# A nanobody against the ribonuclease VapC

The surface covered by this binder is mostly helical: neighbouring helices and adjoining loops that present hydrophobic side chains among polar and charged ones. It belongs to the ribonuclease VapC from Alphaproteobacteria, and the sequence used may be one domain of the protein.

Target sequence: MIVVDTSALVAILQHEPSAPACQKILEHESRVLISAGTFVEAMIVSRRRGFASTMEQFLHASISEIVPVTAERALLVAEANAMWGKSIHPAGLNFGDCFAYATAKEFGCPLLYIGNDFSRTDVVSAIARV

Starting nanobody (VHH, 122 residues): QVQLVESGGGLVQPGGSLRLSCAASGFTFGFASMGWYRQAPGKQRELVARFYVKNIKVYADSVKGRFTISGDNAKNTVYLQMNSLKPEDTAVYYCNALDADVDPDEPGPDYWGQGTQVTVSS

Predicted complex (target, then binder):
Amino acid sequence: MIVVDTSALVAILQHEPSAPACQKILEHESRVLISAGTFVEAMIVSRRRGFASTMEQFLHASISEIVPVTAERALLVAEANAMWGKSIHPAGLNFGDCFAYATAKEFGCPLLYIGNDFSRTDVVSAIARV
Amino acid sequence: QVQLVESGGGLVQPGGSLRLSCAASGFTFGFASMGWYRQAPGKQRELVARFYVKNIKVYADSVKGRFTISGDNAKNTVYLQMNSLKPEDTAVYYCNALDADVDPDEPGPDYWGQGTQVTVSS
């Protein structure tokens, strides 16, 4: 079981160098979760960059469960910002990052992400380094 | 050395069909995904269809319902069945494959074929 961040979805659909690693992780996971907040971010980013249709198709085909943002989860997302947020901690999580982080922590599972945004937090990366 | 060779292009009348094939050779590792792109004169190269792990497939809006991508990465071959062809489908069609190299510090490259011409005209 993993949670997916927008960075991994963009990497896959835009063929960034890390896309093969992301796709290998998805291949091995039967249960793939995304926060509804992350889903919104992925659609906004892909629409702005002109690939919203392929992002939507990929999300429908790859995601097992969209995790709704409840009042309780909204507080967990706000707490993620208070711990790791931009101008608070060197990790510098932005608004969208906090949904992915909080969801991975709630479900006690790795986060599939690319880049350094989460590397200075305590979240477990789905891409294992050997 | 990795090579992607497209075949199956040609001249067809509107409403007709073509089947494109892309055969990969010379690779050391498998592919993470394979797909088809096209470039019409004076336009940017655009995605047509691509398939990923777990048989996940995506299509450009302009081809959904008319084109079908098939094959798998383990066979190193991808197909594009093109039905109900329109003059706006006229383009050079390119195969692309993304290397399955999973080293996050040194990910493998993607590869492009030389292209096959598809012309839809009366």

Residues are numbered sequentially along each chain, not by an antibody scheme. Nothing here was measured: the structures were modelled, and every effect on binding was judged from how a structure predictor rated the interface.

At the start, the binder's CDR2 lay across the target's Ile12, Leu13, Leu26 and Phe58, while its framework met target His15 and its CDR3 reached target Pro20. At each step a script mutated the working design, meaning the best so far, and the variant was compared with it.

## Step 1: Ile56Glu

Binder Ile56, in CDR2, rested against the target's Phe58, Ala61 and Ser62. Replacing it with glutamate was predicted to destabilize the complex severely. The variant could not be placed reliably, probably because a carboxylate loses its water on this largely nonpolar patch and gains no charged partner. Ile56 stayed.

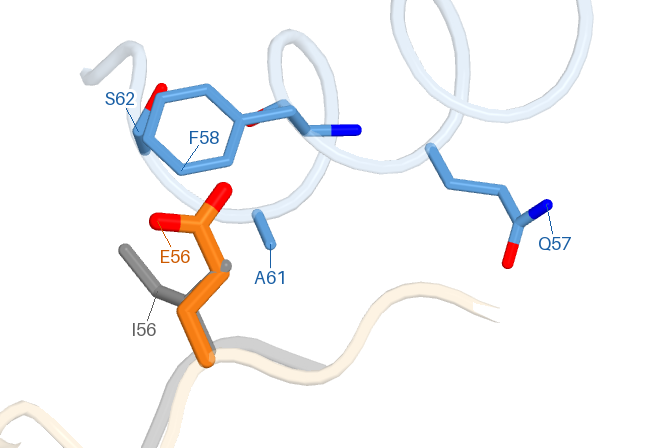
Ile56Glu laid onto the earlier design's pose, with the old side chain in gray, the new one in orange and target Gln57, Phe58, Ala61 and Ser62 in blue. Only one of the repeated predictions is pictured each time, with dashes for its possible hydrogen bonds; only those that persist from model to model count as bonds in the text.

## Step 2: Asp110Leu

Binder Asp110, in CDR3, had no lasting contact with the target. With leucine there, computed binding went up. Leu110 lay against target His15, so the gain may have come from covering the imidazole ring with a nonpolar group, from removing a nearby charge, or both. The mutation entered the working design.

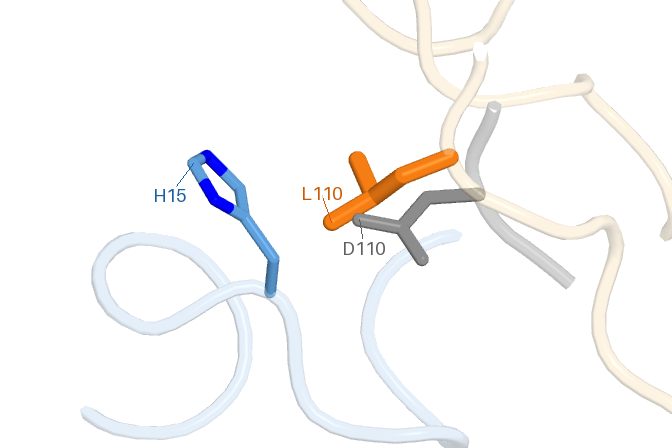
Asp110Leu beside target His15.

## Step 3: Tyr52Leu

The ring of binder Tyr52, in CDR2, touched the target's Ile12, Leu13, Gln23 and Phe58. The leucine variant came out far behind in the prediction and had no dependable binding mode. Leucine is hydrophobic too, but it presumably could not span these residues as a long, flat ring did. Tyr52 was retained.

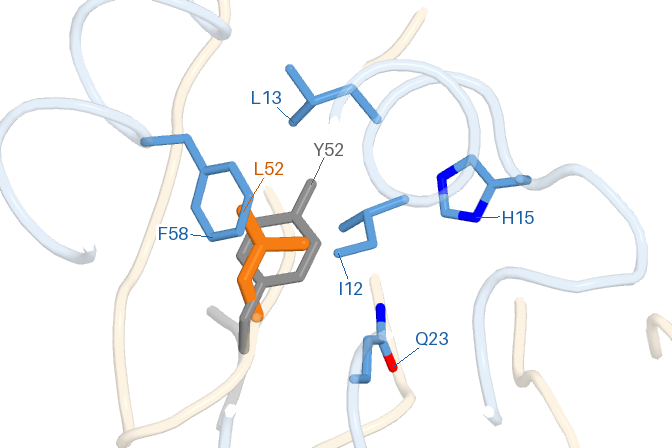
Tyr52Leu among target Ile12, Leu13, His15, Gln23 and Phe58.

## Step 4: Leu98Tyr/Leu110Tyr

In the binder's CDR3, Leu98 touched target Pro20 and Leu110 touched target His15. Changing both to tyrosine gave a design that was inferior by the score.

Each tyrosine leaned on His15 and hydrogen-bonded to its backbone. However, position 98 left Pro20, binder Ala32 lost its backbone hydrogen bond to target Gln23, and binder Val58 parted from target Phe58. The added bulk may have shifted the binder, though neither mutation could be blamed alone. Both leucines stayed.

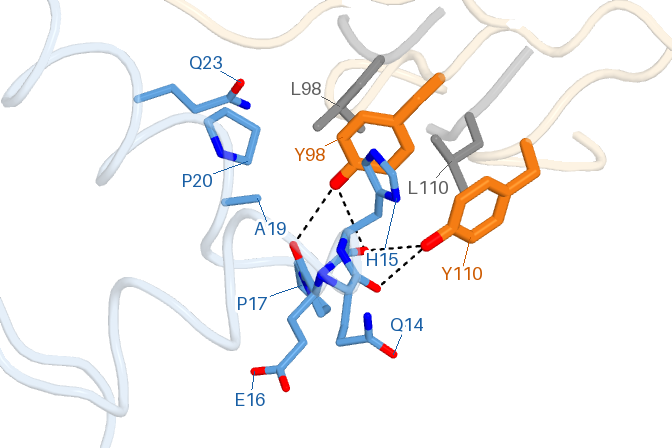
Leu98Tyr/Leu110Tyr near target His15, Ala19, Pro20 and Gln23.

## Step 5: Ala32Tyr

Binder Ala32, in CDR1, sat against the target's Pro20 and Gln23, with its backbone hydrogen-bonded to the latter. Tyrosine at this position underperformed in silico and was dropped.

It kept only a nonbonded contact with Gln23. Binder Arg50 also lost its hydrogen bond to target His15, and binder Val58 its contact with target Phe58. There was probably too little room for a ring so close to the helix.

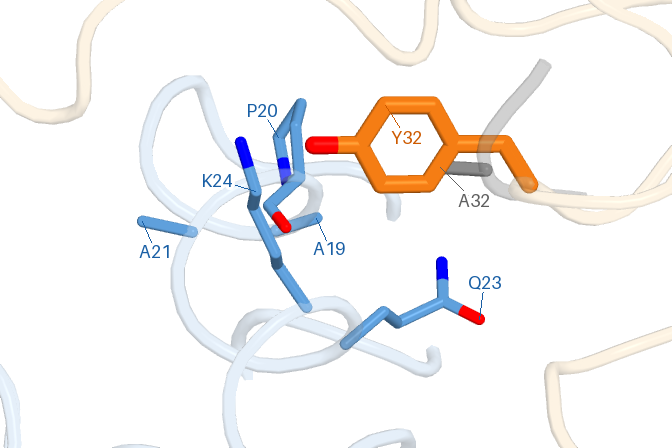
Ala32Tyr facing target Pro20, Gln23 and Lys24.

## Step 6: Ala100Ile

Binder Ala100, in CDR3, only grazed target Pro20. Isoleucine was predicted to stabilize the complex and was carried forward.

The larger side chain settled against the target's Pro20 and Gln23, probably filling space that a methyl group had left open. Hydrogen bonds also rearranged: Gln23 now bonded to the backbone of binder Val53 instead of binder Ala32, and binder Arg50 lost its bond to target His15.

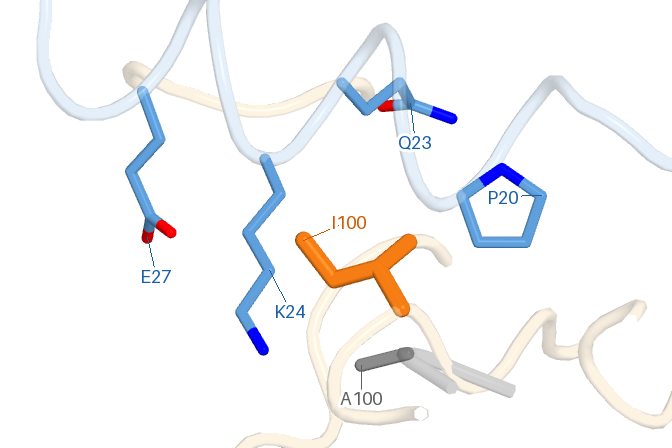
Ala100Ile with target Pro20, Gln23, Lys24 and Glu27.

## Step 7: Phe29Ser

Binder Phe29, in CDR1, made no persistent contact with the target. Computed binding went down when it became serine, so the mutation was not kept.

Ser29 did not reach the target either, but the hydrogen bonds of binder Ala32 and Arg50 returned, those of binder Tyr37 and Val53 disappeared, and binder Ile100 left target Pro20. An indirect effect on loop shape was possible, although the contacts gave no clear cause.

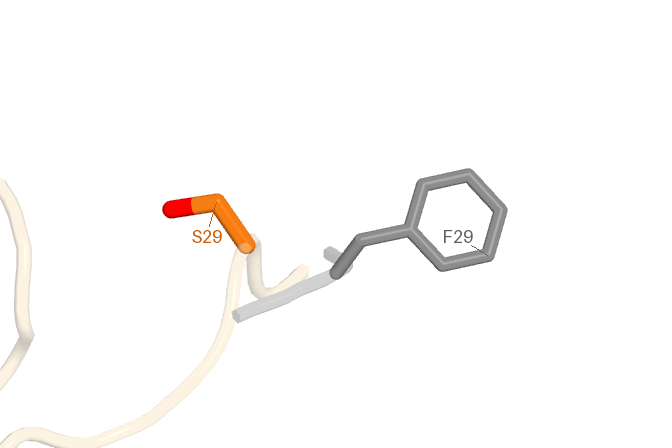
Phe29Ser, with no target residue close enough to be drawn.

## Step 8: Asp101Gly

Binder Asp101, in CDR3, made marginal contact with target Lys24. The glycine variant came out behind in the prediction and was set aside.

Gly101 had no stable target contact, the hydrogen bonds switched as in step 7, and binder Tyr52 lost touch with target Leu13. Removing a negative charge near the lysine could explain the result, as could a more flexible loop.

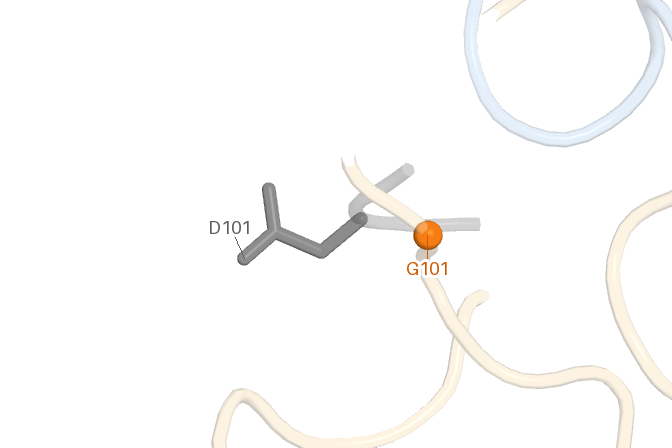
Asp101Gly with the old binder laid onto the new pose, where no target residue is close enough to be drawn.

## Step 9: Tyr52Val

Binder Tyr52 now bridged the target's Ile12, Leu13 and Phe58. Valine in its place was inferior by the score, and the tyrosine remained.

Val52 kept Phe58 and made a backbone hydrogen bond to target Gln23, but no longer reached Ile12 or Leu13. Its neighbours rearranged, with binder Arg50 bonding to the Ile12 backbone and binder Val53 moving onto Phe58. Both aliphatic replacements thus suggested that the ring's reach mattered. Why valine cost less than leucine was unclear, and the two were tested in different working designs.

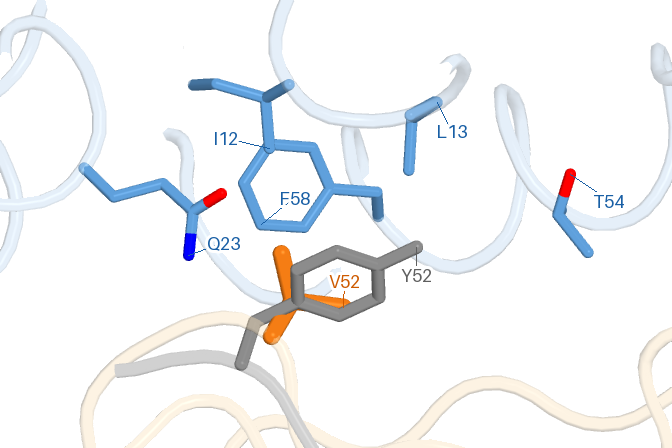
Tyr52Val among target Ile12, Leu13, Gln23, Thr54 and Phe58.

## Step 10: Ile100Asp

Binder Ile100 covered the target's Pro20 and Gln23. With aspartate there, computed binding fell steeply, and no trustworthy pose emerged. Although target Lys24 was close, this position seemed to call for nonpolar bulk, consistent with isoleucine's earlier advantage over alanine. Ile100 stayed.

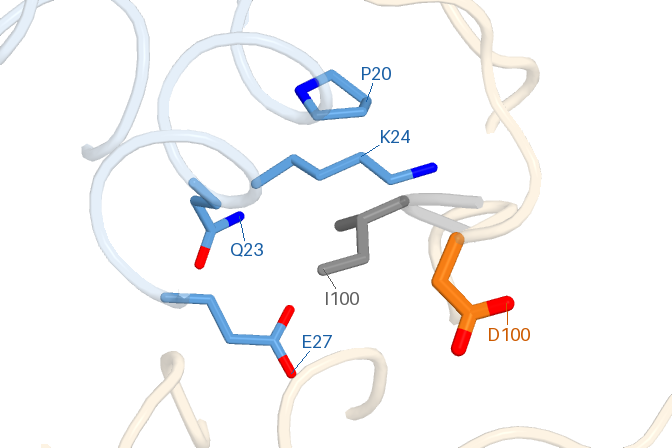
Ile100Asp with target Pro20, Gln23, Lys24 and Glu27.

## Step 11: Val53Gly/Tyr59Trp

In CDR2, binder Val53 lay against the target's Gln23, Leu26 and Glu27, and its backbone hydrogen-bonded to Gln23. The backbone of binder Tyr59 bonded to target Gln57. The double mutant underperformed in silico by a wide margin and was discarded.

Its placement was too uncertain to read contacts from. Glycine would remove nonpolar surface and loosen the loop, while tryptophan would add bulk, but their effects could not be separated.

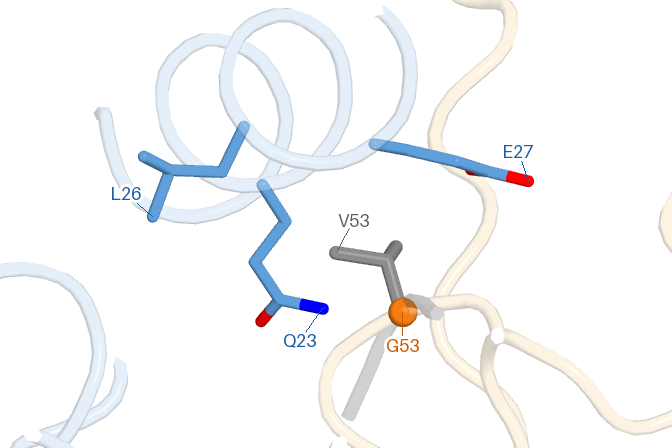
Val53Gly beside target Gln23, Leu26 and Glu27.

## Step 12: Val102Ala/Pro107Asn

In CDR3, binder Val102 touched target Pro20 and binder Pro107 touched target Pro17. Mutating them together left computed binding about level, and the working design did not change. Neither new residue held a target contact, but binder Pro109 moved onto Pro20, which may have offset the losses.

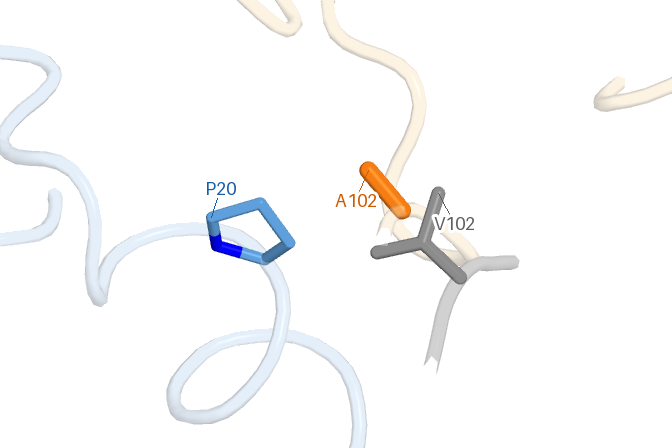
Val102Ala near target Pro20.

## Step 13: Val102Ala/Glu106Asp

Binder Val102, which lay against target Pro20, was again changed to alanine, this time alongside CDR3's Glu106, which only brushed target Pro17. This variant outperformed the working design in silico and replaced it.

Neither Ala102 nor Asp106 engaged the target consistently, and binder Pro109 again took up Pro20. Since that also happened in step 12, it did not account for the gain. A better CDR3 conformation was one possibility, but neither mutation was tested alone.

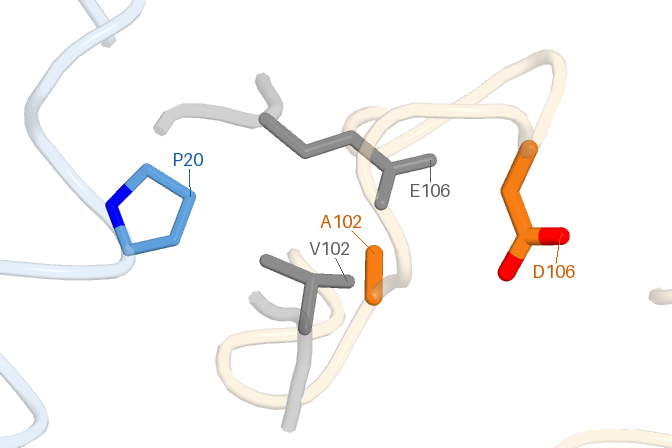
Val102Ala/Glu106Asp near target Pro20.

## Step 14: Leu98Trp

Binder Leu98 was seated on the target's Ala19 and Pro20. Tryptophan was predicted to destabilize the complex and was not adopted.

The indole kept those contacts and extended to target His15 and Glu16, while binder Pro107 regained target Pro17. However, binder Ile100 and Pro109 both left Pro20, and binder Val53 left target Leu26. The large ring probably displaced its neighbours, in line with the tyrosine pair of step 4.

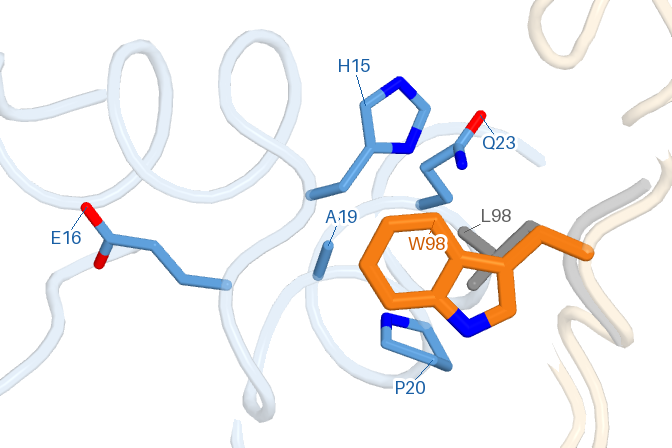
Leu98Trp against target His15, Glu16, Ala19, Pro20 and Gln23.

## Step 15: Val53Thr

Binder Val53 touched the target's Gln23, Leu26 and Glu27, with a backbone hydrogen bond to Gln23. Threonine, similar in shape but polar, came out behind in the prediction, so valine was kept.

Thr53 added a hydrogen bond to the Gln23 backbone but lost Leu26, which binder Lys54 touched instead. The new bond apparently did not repay the loss of a methyl group beside the leucine.

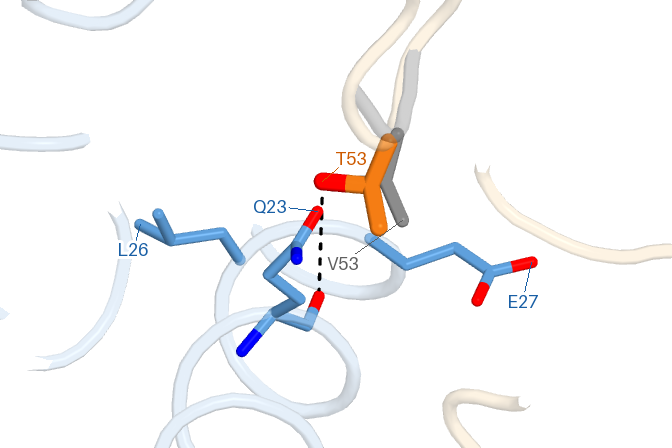
Val53Thr beside target Gln23, Leu26 and Glu27.

## Step 16: Phe29Ser/Leu110Pro

Binder Phe29 lay away from the target, while binder Leu110 rested on target His15. The double mutant was roughly equal to the working design by the score and was not carried forward.

Neither new residue kept a target contact. The hydrogen bonds switched as in step 7, and binder Val53 lost target Leu26. Proline may have offset the serine's earlier cost, but the background had also changed and the contacts did not settle the question. The Leu110 contact with His15 was evidently dispensable in this combination.

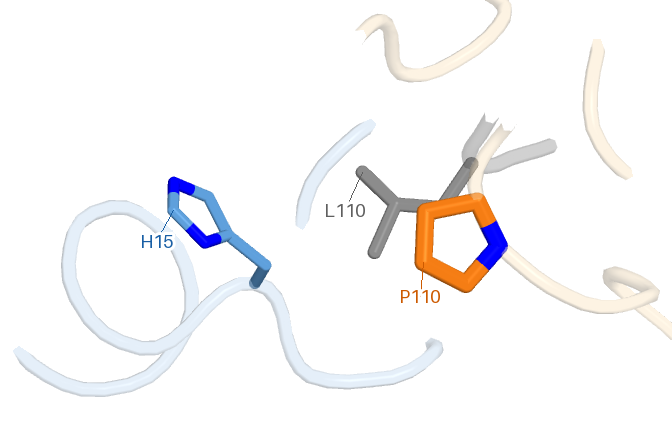
Leu110Pro beside target His15.

## Step 17: Val58Tyr

Binder Val58, in CDR2, fitted against the target's Thr54 and Gln57. Tyrosine sent computed binding sharply down, leaving no credible pose. The ring was probably too large for a position so near the helix, and Val58 stayed.

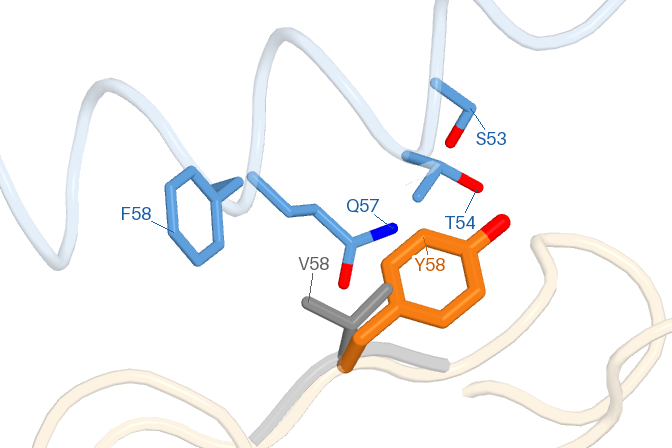
Val58Tyr laid onto the earlier design's pose, with target Ser53, Thr54, Gln57 and Phe58.

## The resulting design

The best design overall came from step 13 and carried Ala100Ile/Val102Ala/Glu106Asp/Asp110Leu, all in CDR3. It came out far ahead of the start in the prediction, with an interface modelled at moderate confidence.

Final sequence: QVQLVESGGGLVQPGGSLRLSCAASGFTFGFASMGWYRQAPGKQRELVARFYVKNIKVYADSVKGRFTISGDNAKNTVYLQMNSLKPEDTAVYYCNALDIDADPDDPGPLYWGQGTQVTVSS

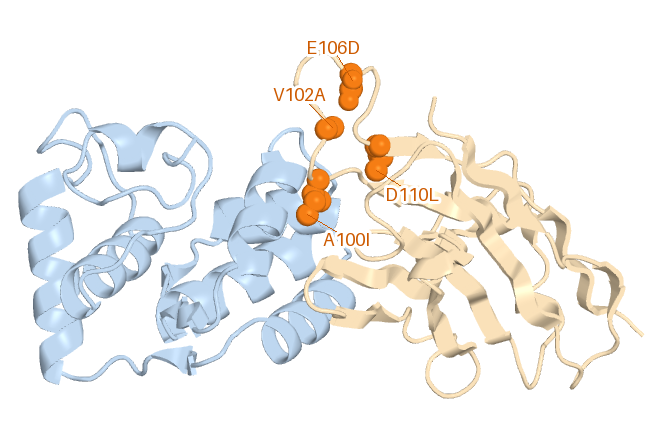
The whole final complex, with the target in pale blue, the binder in pale orange and the side chains that differ from the start as orange spheres.

## What this target wants from a binder

The predictions favored a close-fitting, largely nonpolar CDR2. That meant an aromatic ring at binder position 52 across target Ile12, Leu13 and Phe58, and isoleucine at 56 against target Phe58, Ala61 and Ser62. Compact valines suited position 53, beside target Leu26, and position 58, beside target Thr54 and Gln57.

In CDR3 they favored aliphatic side chains: binder Leu98 and Ile100 around target Pro20, and leucine over aspartate at 110, near target His15. They also preferred aspartate to glycine at 101, which formed a salt bridge with target Lys24 in the final model. Hydrogen bonds from binder Tyr37 to target His15, binder Lys54 to the backbone of target Leu26 and Glu29, and binder Asp61 to target Ser53 completed the modelled interface, though those binder residues were never varied.

The predictions argued against acidic residues at binder positions 56 and 100, aromatic bulk at 32, 58 and 98, threonine at 53, and aliphatic substitutes for Tyr52. Extra contacts or hydrogen bonds did not raise computed binding when they came at the expense of the existing nonpolar fit.